# Designing a minibinder against a proteophosphoglycan from Alphaproteobacteria

Target sequence: MHIDRGGVWHYLNSPIGRKELVRLFSTVLRRDDDGDYWLITPAEVGRITVEDAPFLAVEMTVSGNGEEQIVTFRTNMDVLISVNDAHPIRVDINPDTDEPSPYLVMDGNIEALITRAVYYELVTLGHEKDGIFGIWSSGSFFSLGALSAKEAGT

Starting binder sequence: MSEAEAEDELSEELRRLNEEFKEFLEEIAERQGDGSANERFFRFFFSILELMLREARERRERRQ

Here is the predicted structure of the unmutated complex.
């Protein structure tokens, strides 16, 4: 089984176009300490390949304001995850292009790629704190990486 | 939600998932003409359904 860069699950080179079936299999997805992904049940264990991240954060909602703000993502599997110290934002910067790859860290260190459109929405909530560009969520401040570097460079 | 309503919802969900699974397997079989490679996929599917049933039973027992 393979999960492509667009978050589409494939079995025997055929896309699983049935969202409820994909959601079912996603409930037994696990990540090991080496960063490899597996489906694990009492009856069966199987390695799977993941091109980038197994999930996408496809929608963002915001409640509260200031330091009491809570940022919540909806994944392509319709799971709601609030950004907090257990579920932080992590941003990789491509050193050649300075292009950010933002991720939401979910339980078990499983990640959701934050889509470009959602990331640009997230940036509109951003401001500088102690020289770092980021956002408040759940009483903590989370860096947005590339934009923090860009803001500091100006 | 009542206990009876939760059981009925679970039964409907399991039936839908079984239908979705069978339809997907039919799509693969039409393309490949051979279902033998699907045995491990069956084991995963039914093992996950068993986990769902076990969790629903455990939730009910905790609430009684």

Every structure and every change in binding described here comes from computation, not from measurement.

## The middle of helix 2 and the end of helix 1

What does Leu17Glu + Phe44Val + Leu51Thr do to the starting binder?

Prediction: The modelled interaction gets weaker, and the starting design remains the incumbent. Originally, Leu17 in helix 1 rests against target Glu20 and Leu24. In helix 2, Phe44 covers target Phe25, Leu39, Thr41 and residues 44 to 46, while Leu51 meets target Pro42. The variant cannot be placed reliably on the target, plausibly because it gives up so much nonpolar surface at once.

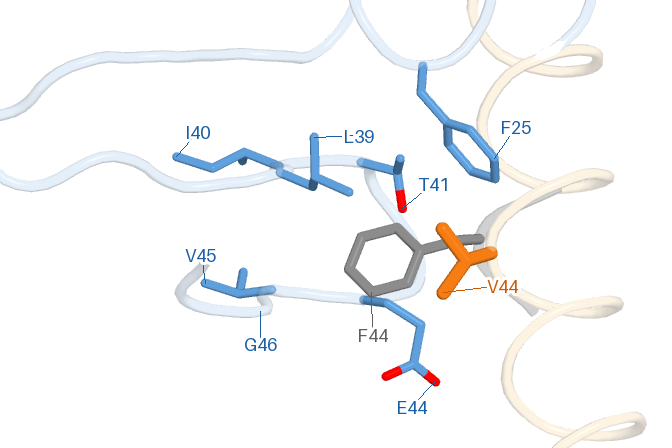
Binder Phe44Val near target Phe25, Leu39 and Glu44, with the old side chain gray, the new one orange and target residues blue. Here and below, any dashes link polar atoms that lie close in one sampled model; a bond that most other predictions lack is treated as absent in the text.

What about Gln32His, toward the end of the binder's first helix?

Prediction: Computed binding goes up, and this variant becomes the incumbent. Glutamine only leans on target Leu12. Histidine keeps that contact and adds hydrogen bonds to the Leu12 backbone and to target Ser14, so a polar ring seems to suit this loop. The backbone hydrogen bond to target Tyr11 also passes from binder Ala37 to Asn38.

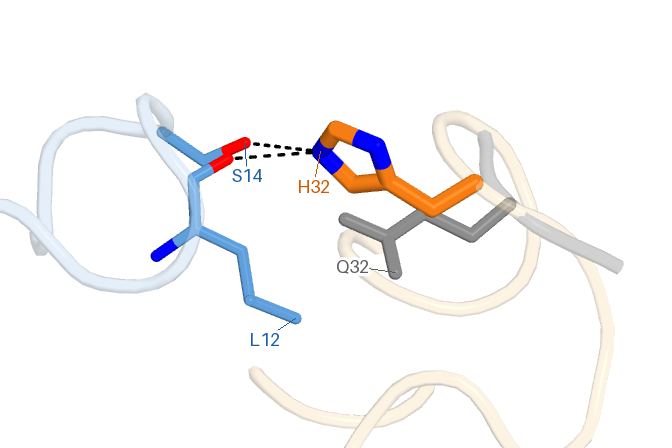
Binder Gln32His beside target Leu12 and Ser14.

How does the binder fare with Gly35His + Phe44Leu?

Prediction: It is expected to be a stronger binder, and both substitutions are carried forward. Binder position 35, in the connecting loop, makes no lasting contact as either residue. Leu44 keeps target Leu39 and Glu44 and touches Phe25, but lets go of Thr41, Val45 and Gly46. An aromatic ring is evidently dispensable here, although the contacts do not explain the gain.

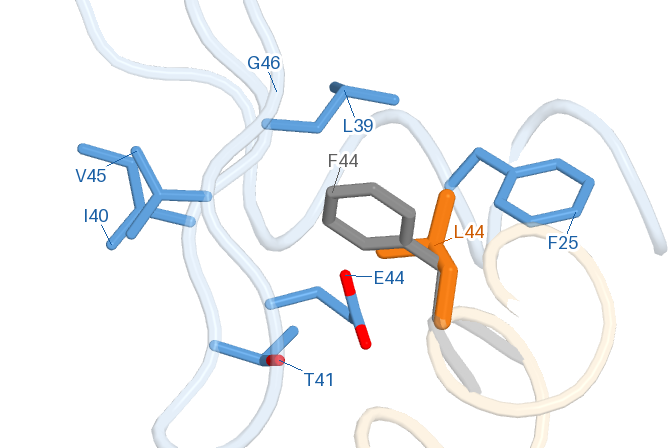
Binder Phe44Leu among target Phe25, Leu39, Thr41 and Glu44.

What happens when two neighbors in helix 2 shrink, in Ser47Gly + Ile48Ala?

Prediction: The pair is computed to be favorable and joins the incumbent. Binder Ser47 had a hydrogen bond to target Thr41, whereas glycine only grazes that region. Ala48 still meets target Leu24 and Val28 but no longer Phe25. Elsewhere, binder Glu20 trades its salt bridge with target Arg18 for contact with target Glu20, including a backbone hydrogen bond. Smaller side chains may let the helices settle more comfortably.

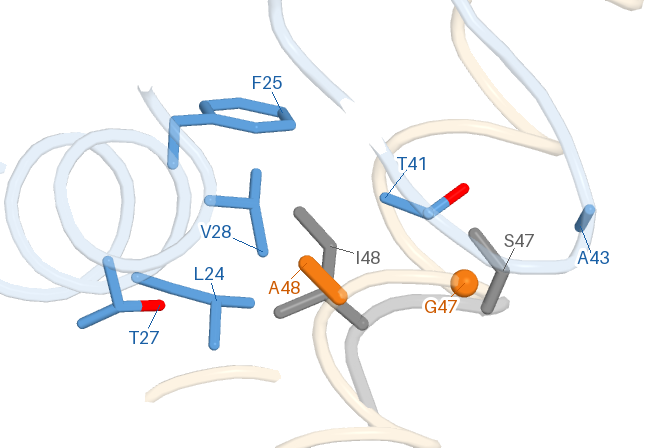
Binder Ser47Gly + Ile48Ala facing target Leu24, Phe25, Val28 and Thr41.

## The aromatic positions and their neighbors

Where does His32Asn + Phe41Ile take the design?

Prediction: Computed binding goes down, so the incumbent stays. Asn32 scarcely reaches target Leu12 and lacks histidine's hydrogen bonds to the loop. In helix 2, Ile41 retains target Tyr11 and Phe25 but misses Met1, which phenylalanine touches. Binder Asn38 also loses its backbone bond to target Tyr11. Both new side chains are shorter, and either could be responsible.

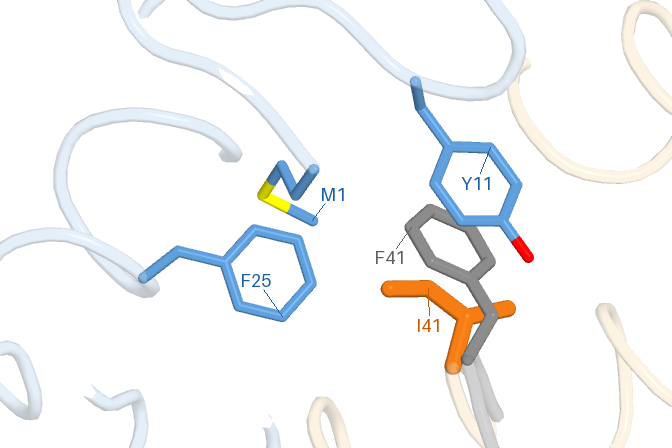
Binder Phe41Ile with target Met1, Tyr11 and Phe25.

And if the ring at binder position 41 grows, in Phe41Trp + Arg54Leu?

Prediction: This variant is expected to be a weaker binder and is set aside. Trp41 keeps target Met1, Tyr11 and Phe25 and adds a hydrogen bond to Tyr11. Meanwhile, binder His32 loses its hydrogen bonds to the target loop, as Asn38 does to Tyr11, so the larger ring may disturb its neighbors. Further along helix 2, Leu54 gives up only arginine's glancing contact with target Pro42.

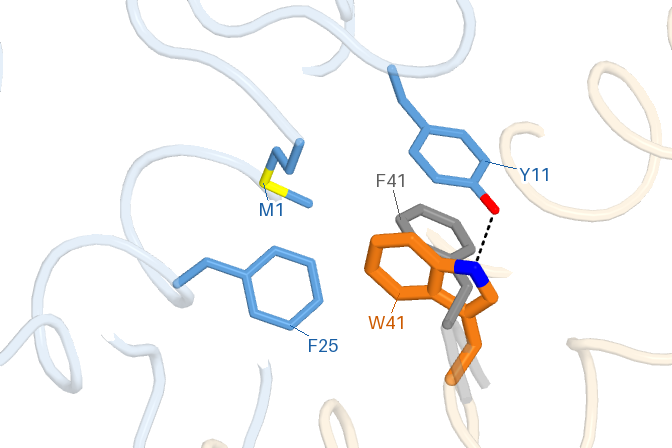
Binder Phe41Trp against target Met1, Tyr11 and Phe25.

What follows from His32Tyr + Leu44Met + Ala48Ser?

Prediction: The modelled interaction gets much weaker, and none of the three is kept. Tyr32 lies against target Leu12 without histidine's hydrogen bonds. Met44 adds target Phe25 and Val45 to leucine's contacts, while Ser48 brings a hydroxyl to nonpolar target Leu24 and Val28. The salt bridge from binder Glu23 to target Arg18 also disappears. Lost polar bonds and a poorly accommodated hydroxyl are both plausible causes.

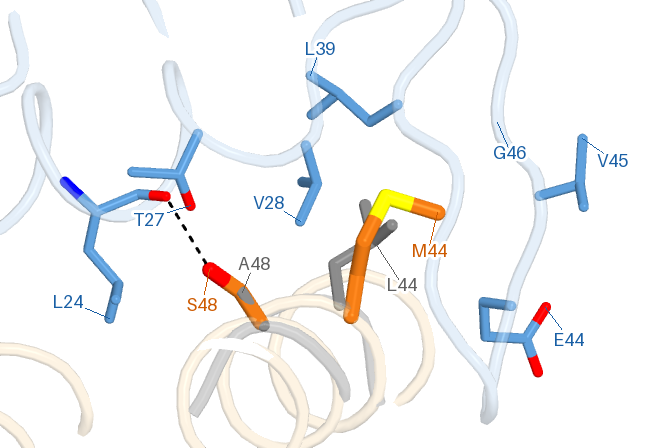
Binder Leu44Met + Ala48Ser near target Leu24, Val28, Leu39 and Glu44.

Does it matter if Glu20Asp shortens an acidic side chain in helix 1?

Prediction: Computed binding is about the same, and the incumbent keeps its glutamate. Aspartate still touches target Arg18 but drops the hydrogen bonds to the backbone of target Glu20 and Leu21. Binder Phe24 slips off target Leu21, while binder Ile28 gains target Leu12. Those backbone bonds appear to contribute little overall.

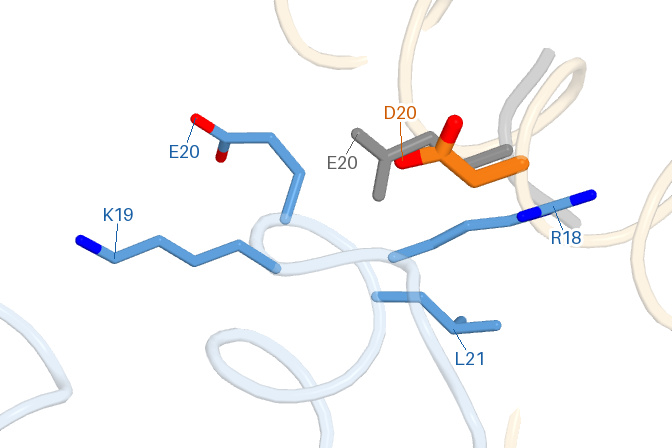
Binder Glu20Asp beside target Arg18, Glu20 and Leu21.

What is the effect of Phe21Leu + Asn38His, one substitution in each helix?

Prediction: The combination is computed to be unfavorable and is dropped. At binder position 21, leucine loses the ring's contact with target Leu21. His38 presses against target Tyr11 and hydrogen-bonds to it, replacing the earlier backbone bond, but binder His32 loses its bonds to target Leu12 and Ser14. A new local contact may come at a neighbor's expense.

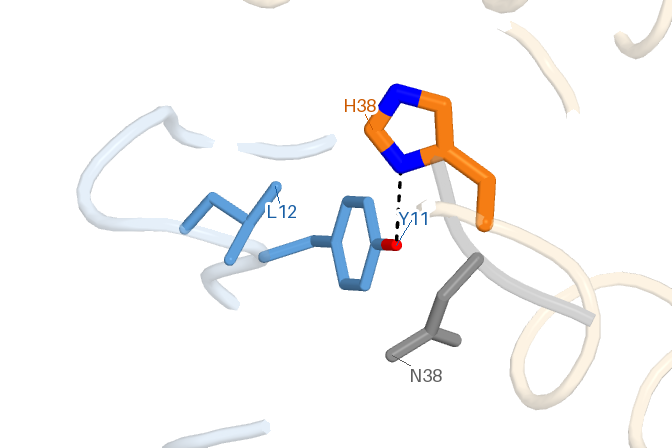
Binder Asn38His next to target Tyr11 and Leu12.

How does Glu13Arg + Ile28Val + Phe42Arg compare?

Prediction: The modelled interaction gets stronger, making this the new incumbent. Binder Glu13 in helix 1 sat close to target Glu20, and arginine removes that like-charge pairing without forming a lasting contact. Val28 meets target Tyr11 as isoleucine did, and position 42 stays off the target. Binder His35 now reaches target Leu12, and Ala37 and Asn38 add hydrogen bonds to target Tyr11, although His32 releases target Ser14. Both reduced repulsion and a better fit at the loop could contribute.

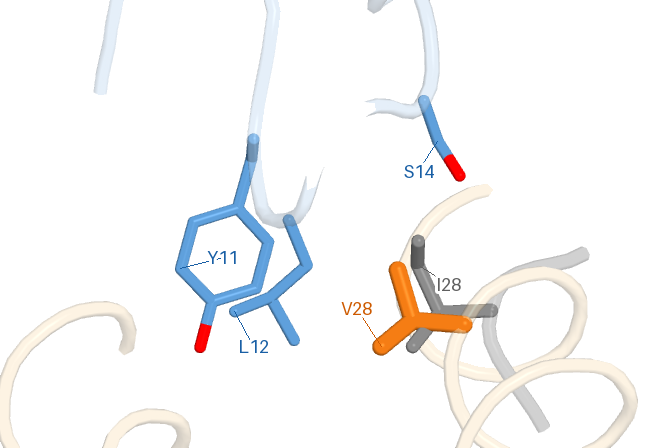
Binder Ile28Val near target Tyr11, Leu12 and Ser14.

What do two methionines and an aspartate do, in Glu20Asp + Leu25Met + Phe41Met?

Prediction: Expected binding hardly changes, so the incumbent stands. Binder Asp20 again keeps only target Arg18. Met25 in helix 1 reaches target Tyr11, which leucine did not, and Met41 preserves phenylalanine's contacts with target Met1, Tyr11 and Phe25. In this company, a long, flexible nonpolar chain seems able to stand in for the ring.

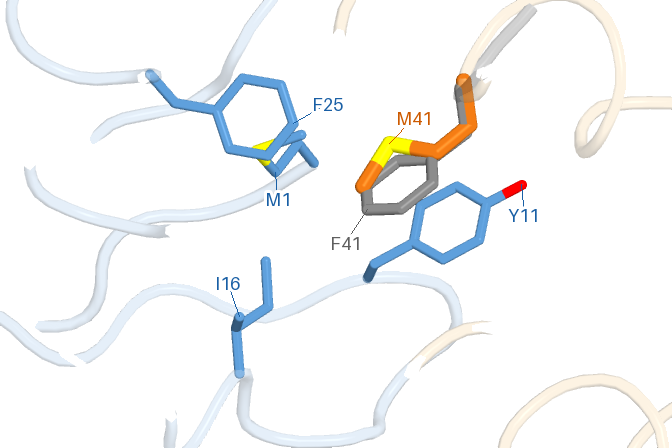
Binder Phe41Met among target Met1, Tyr11, Ile16 and Phe25.

## The charged edges and the nonpolar patches between them

What comes of Phe21Val + Arg43Glu?

Prediction: Computed binding falls, and neither substitution is retained. Binder position 21 now only brushes target Leu21, whether it is phenylalanine or valine. In helix 2, Arg43 forms a salt bridge with target Glu44, and the substitution leaves acid against acid. That reversal is a likely cost, though binder His35 and Asn38 also lose contacts with target Leu12 and Tyr11, respectively.

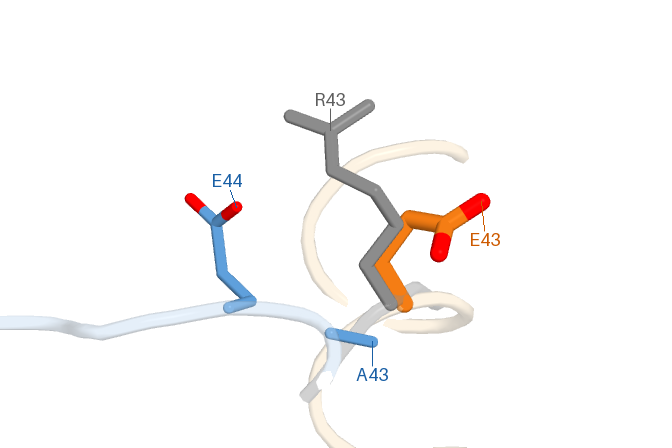
Binder Arg43Glu beside target Ala43 and Glu44.

What if a positive charge enters helix 2, in Glu20Asp + Leu44Lys?

Prediction: The variant is expected to be a far weaker binder and is discarded. Lys44 forms a salt bridge with target Glu44, and binder Asp20 forms one with target Arg18. However, leucine's contact with target Leu39 is gone, the binder shifts, and its His35 and Ala37 lose their hold on target Leu12 and Tyr11. Since Glu20Asp alone made little difference earlier, lysine is the likelier cause: an ion pair seems a poor exchange for nonpolar packing here.

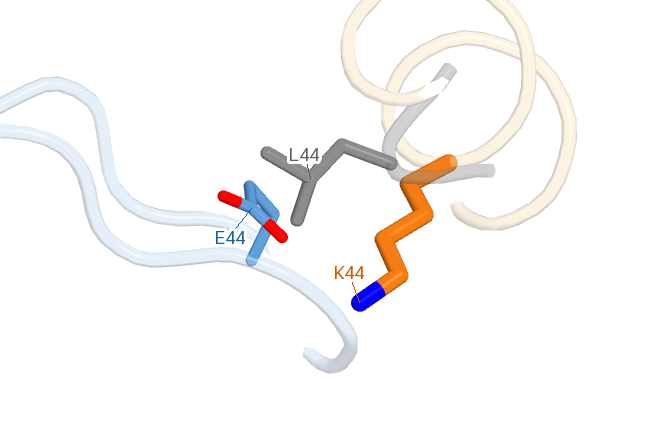
Binder Leu44Lys at target Glu44, with the old binder laid onto the new pose.

How does Gly47Asp, one turn further along helix 2, turn out?

Prediction: The substitution is computed to be unfavorable, so glycine stays. Where glycine barely meets the target, aspartate hydrogen-bonds to target Thr41 and the Ala43 backbone. Yet binder Arg40 loses its packing against target Glu44, and binder Glu50 parts from target Pro42. The new bonds may not repay the cost of crowding this turn and bringing an acid near target Glu44.

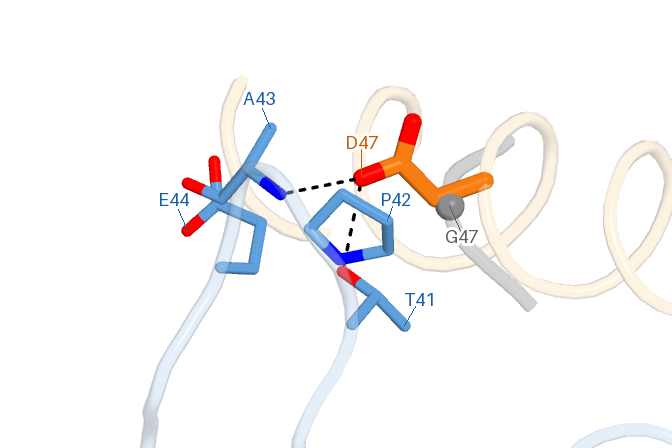
Binder Gly47Asp against target Thr41, Pro42, Ala43 and Glu44.

What about Leu17Asp + Arg31Gln, both in helix 1?

Prediction: Computed binding drops sharply, and the incumbent is unchanged. Gln31 preserves arginine's hydrogen bond to target Ser14. Asp17, by contrast, gives up leucine's packing on target Glu20 and Leu24 and places a negative charge near that glutamate. This points toward binder position 17, although the loss of arginine's charge may also matter.

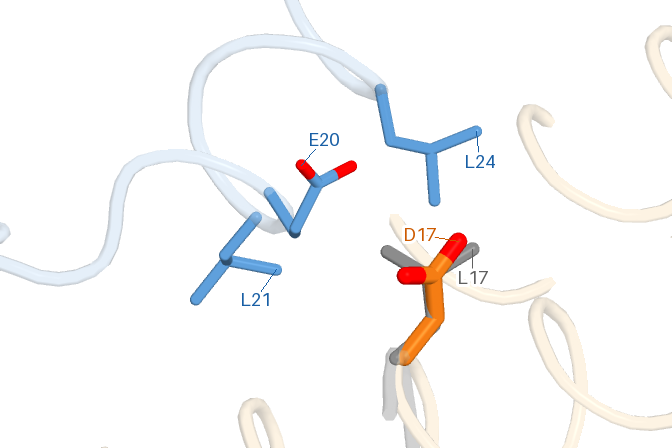
Binder Leu17Asp facing target Glu20, Leu21 and Leu24.

What does a hydroxyl at the start of helix 2 do, in Ala37Ser?

Prediction: The modelled interaction is essentially unchanged, and alanine is retained. Ser37 keeps the backbone hydrogen bond to target Tyr11 and adds another through its side chain. A hydroxyl must give up bonds to water to make such a contact, which may explain the even trade.

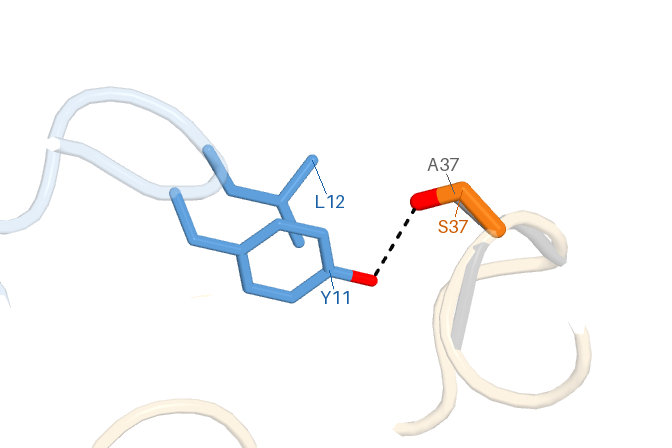
Binder Ala37Ser next to target Tyr11 and Leu12.

How does the binder respond to Leu17Asn + Glu23Gln + Asn38Val?

Prediction: The modelled interaction becomes far weaker, and the variant is not kept. No reliable bound arrangement emerges, so its contacts are unknown. It replaces the binder residues that pack on target Glu20 and Leu24, pair with target Arg18 and hydrogen-bond to target Tyr11. Every polar replacement of Leu17 has accompanied weaker predicted binding, though always alongside other substitutions.

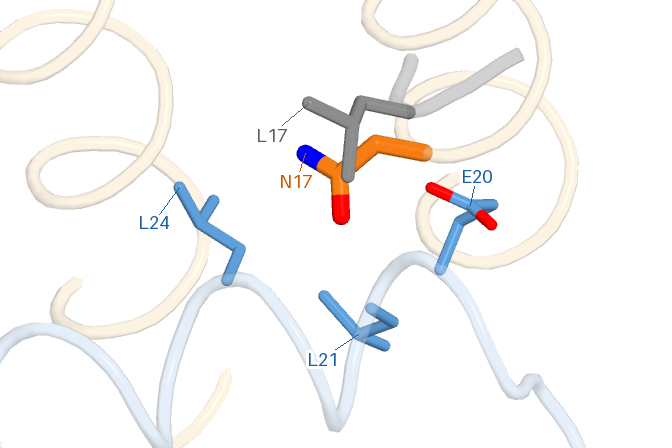
Binder Leu17Asn near target Glu20, Leu21 and Leu24, with the variant laid onto the earlier design's pose.

What happens with a lysine in each helix, in Glu23Lys + Arg40Lys?

Prediction: Computed binding holds about level, and the incumbent remains. Binder Lys23 touches target Arg18 but cannot form glutamate's salt bridge. Lys40 likewise loses arginine's salt bridge to target Glu44, while still resting on it and bonding to the target Val45 backbone. These ion pairs may be expendable because binder Glu27 and Arg43 offer the same target residues other partners.

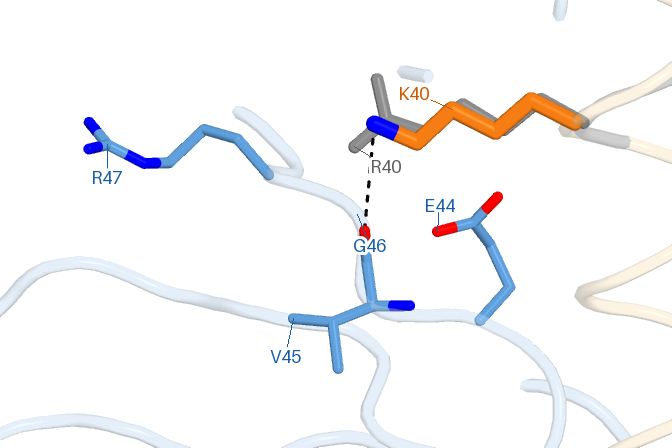
Binder Arg40Lys beside target Glu44, Val45 and Gly46.

What do the familiar substitutions Glu20Asp + Ala37Ser + Leu44Met do together?

Prediction: The variant is expected to bind about as well as the incumbent and does not replace it. Binder Asp20 keeps only target Arg18, Ser37 adds its hydrogen bond to target Tyr11, and Met44 extends leucine's contacts to target Phe25 and Val45. Methionine thus seems tolerated, suggesting that the large predicted loss with His32Tyr + Leu44Met + Ala48Ser owes more to the other two substitutions.

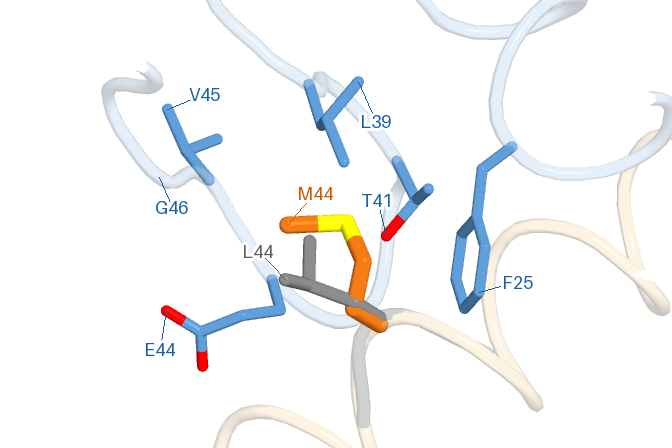
Binder Leu44Met among target Phe25, Leu39, Glu44 and Val45.

## What the target wants from a binder

The best design carries Glu13Arg + Ile28Val + Gln32His + Gly35His + Phe42Arg + Phe44Leu + Ser47Gly + Ile48Ala. It is predicted to bind far more strongly than the starting design, and its interface is modelled with confidence.

Final binder sequence: MSEAEAEDELSERLRRLNEEFKEFLEEVAERHGDHSANERFRRLFFGALELMLREARERRERRQ

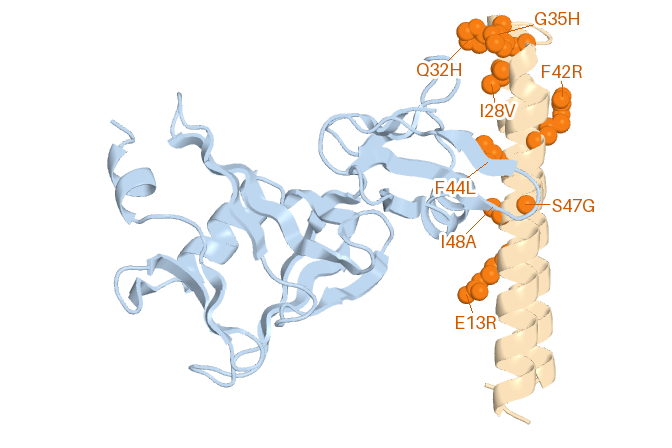
The whole final complex, with the target pale blue, the binder pale orange and side chains that differ from the start as orange spheres.

The predictions favor nonpolar cover for target Leu21, Leu24, Phe25 and Val28, supplied by binder Leu17, Phe24, Phe41, Phe45, Ala48, Leu49 and Met52. Of these, Phe24, Phe45, Leu49 and Met52 were never varied. Binder position 44 suits leucine or methionine against target Leu39. Position 41 suits phenylalanine or methionine, whereas the isoleucine and tryptophan variants fare worse. Small residues are favored at binder positions 47 and 48, taken as a pair.

At the target loop from Tyr11 to Ser14, the predictions favor binder His32, the only gain traced to a single substitution. It is accompanied by packing from binder Val28 and His35 and hydrogen bonds from Arg31, Ala37 and Asn38. At the edges, the preferred design sets acids opposite target Arg18 and arginines opposite target Glu44, though some of those salt bridges appear dispensable.

The predictions argue against polar residues at binder position 17, lysine at 44, acids at 43 or 47, and probably an acid at 13. Most of these inferences rest on combined substitutions. An added hydrogen bond or salt bridge is not enough in itself: the favored binder preserves its nonpolar packing and its hold on the target's Tyr11 loop.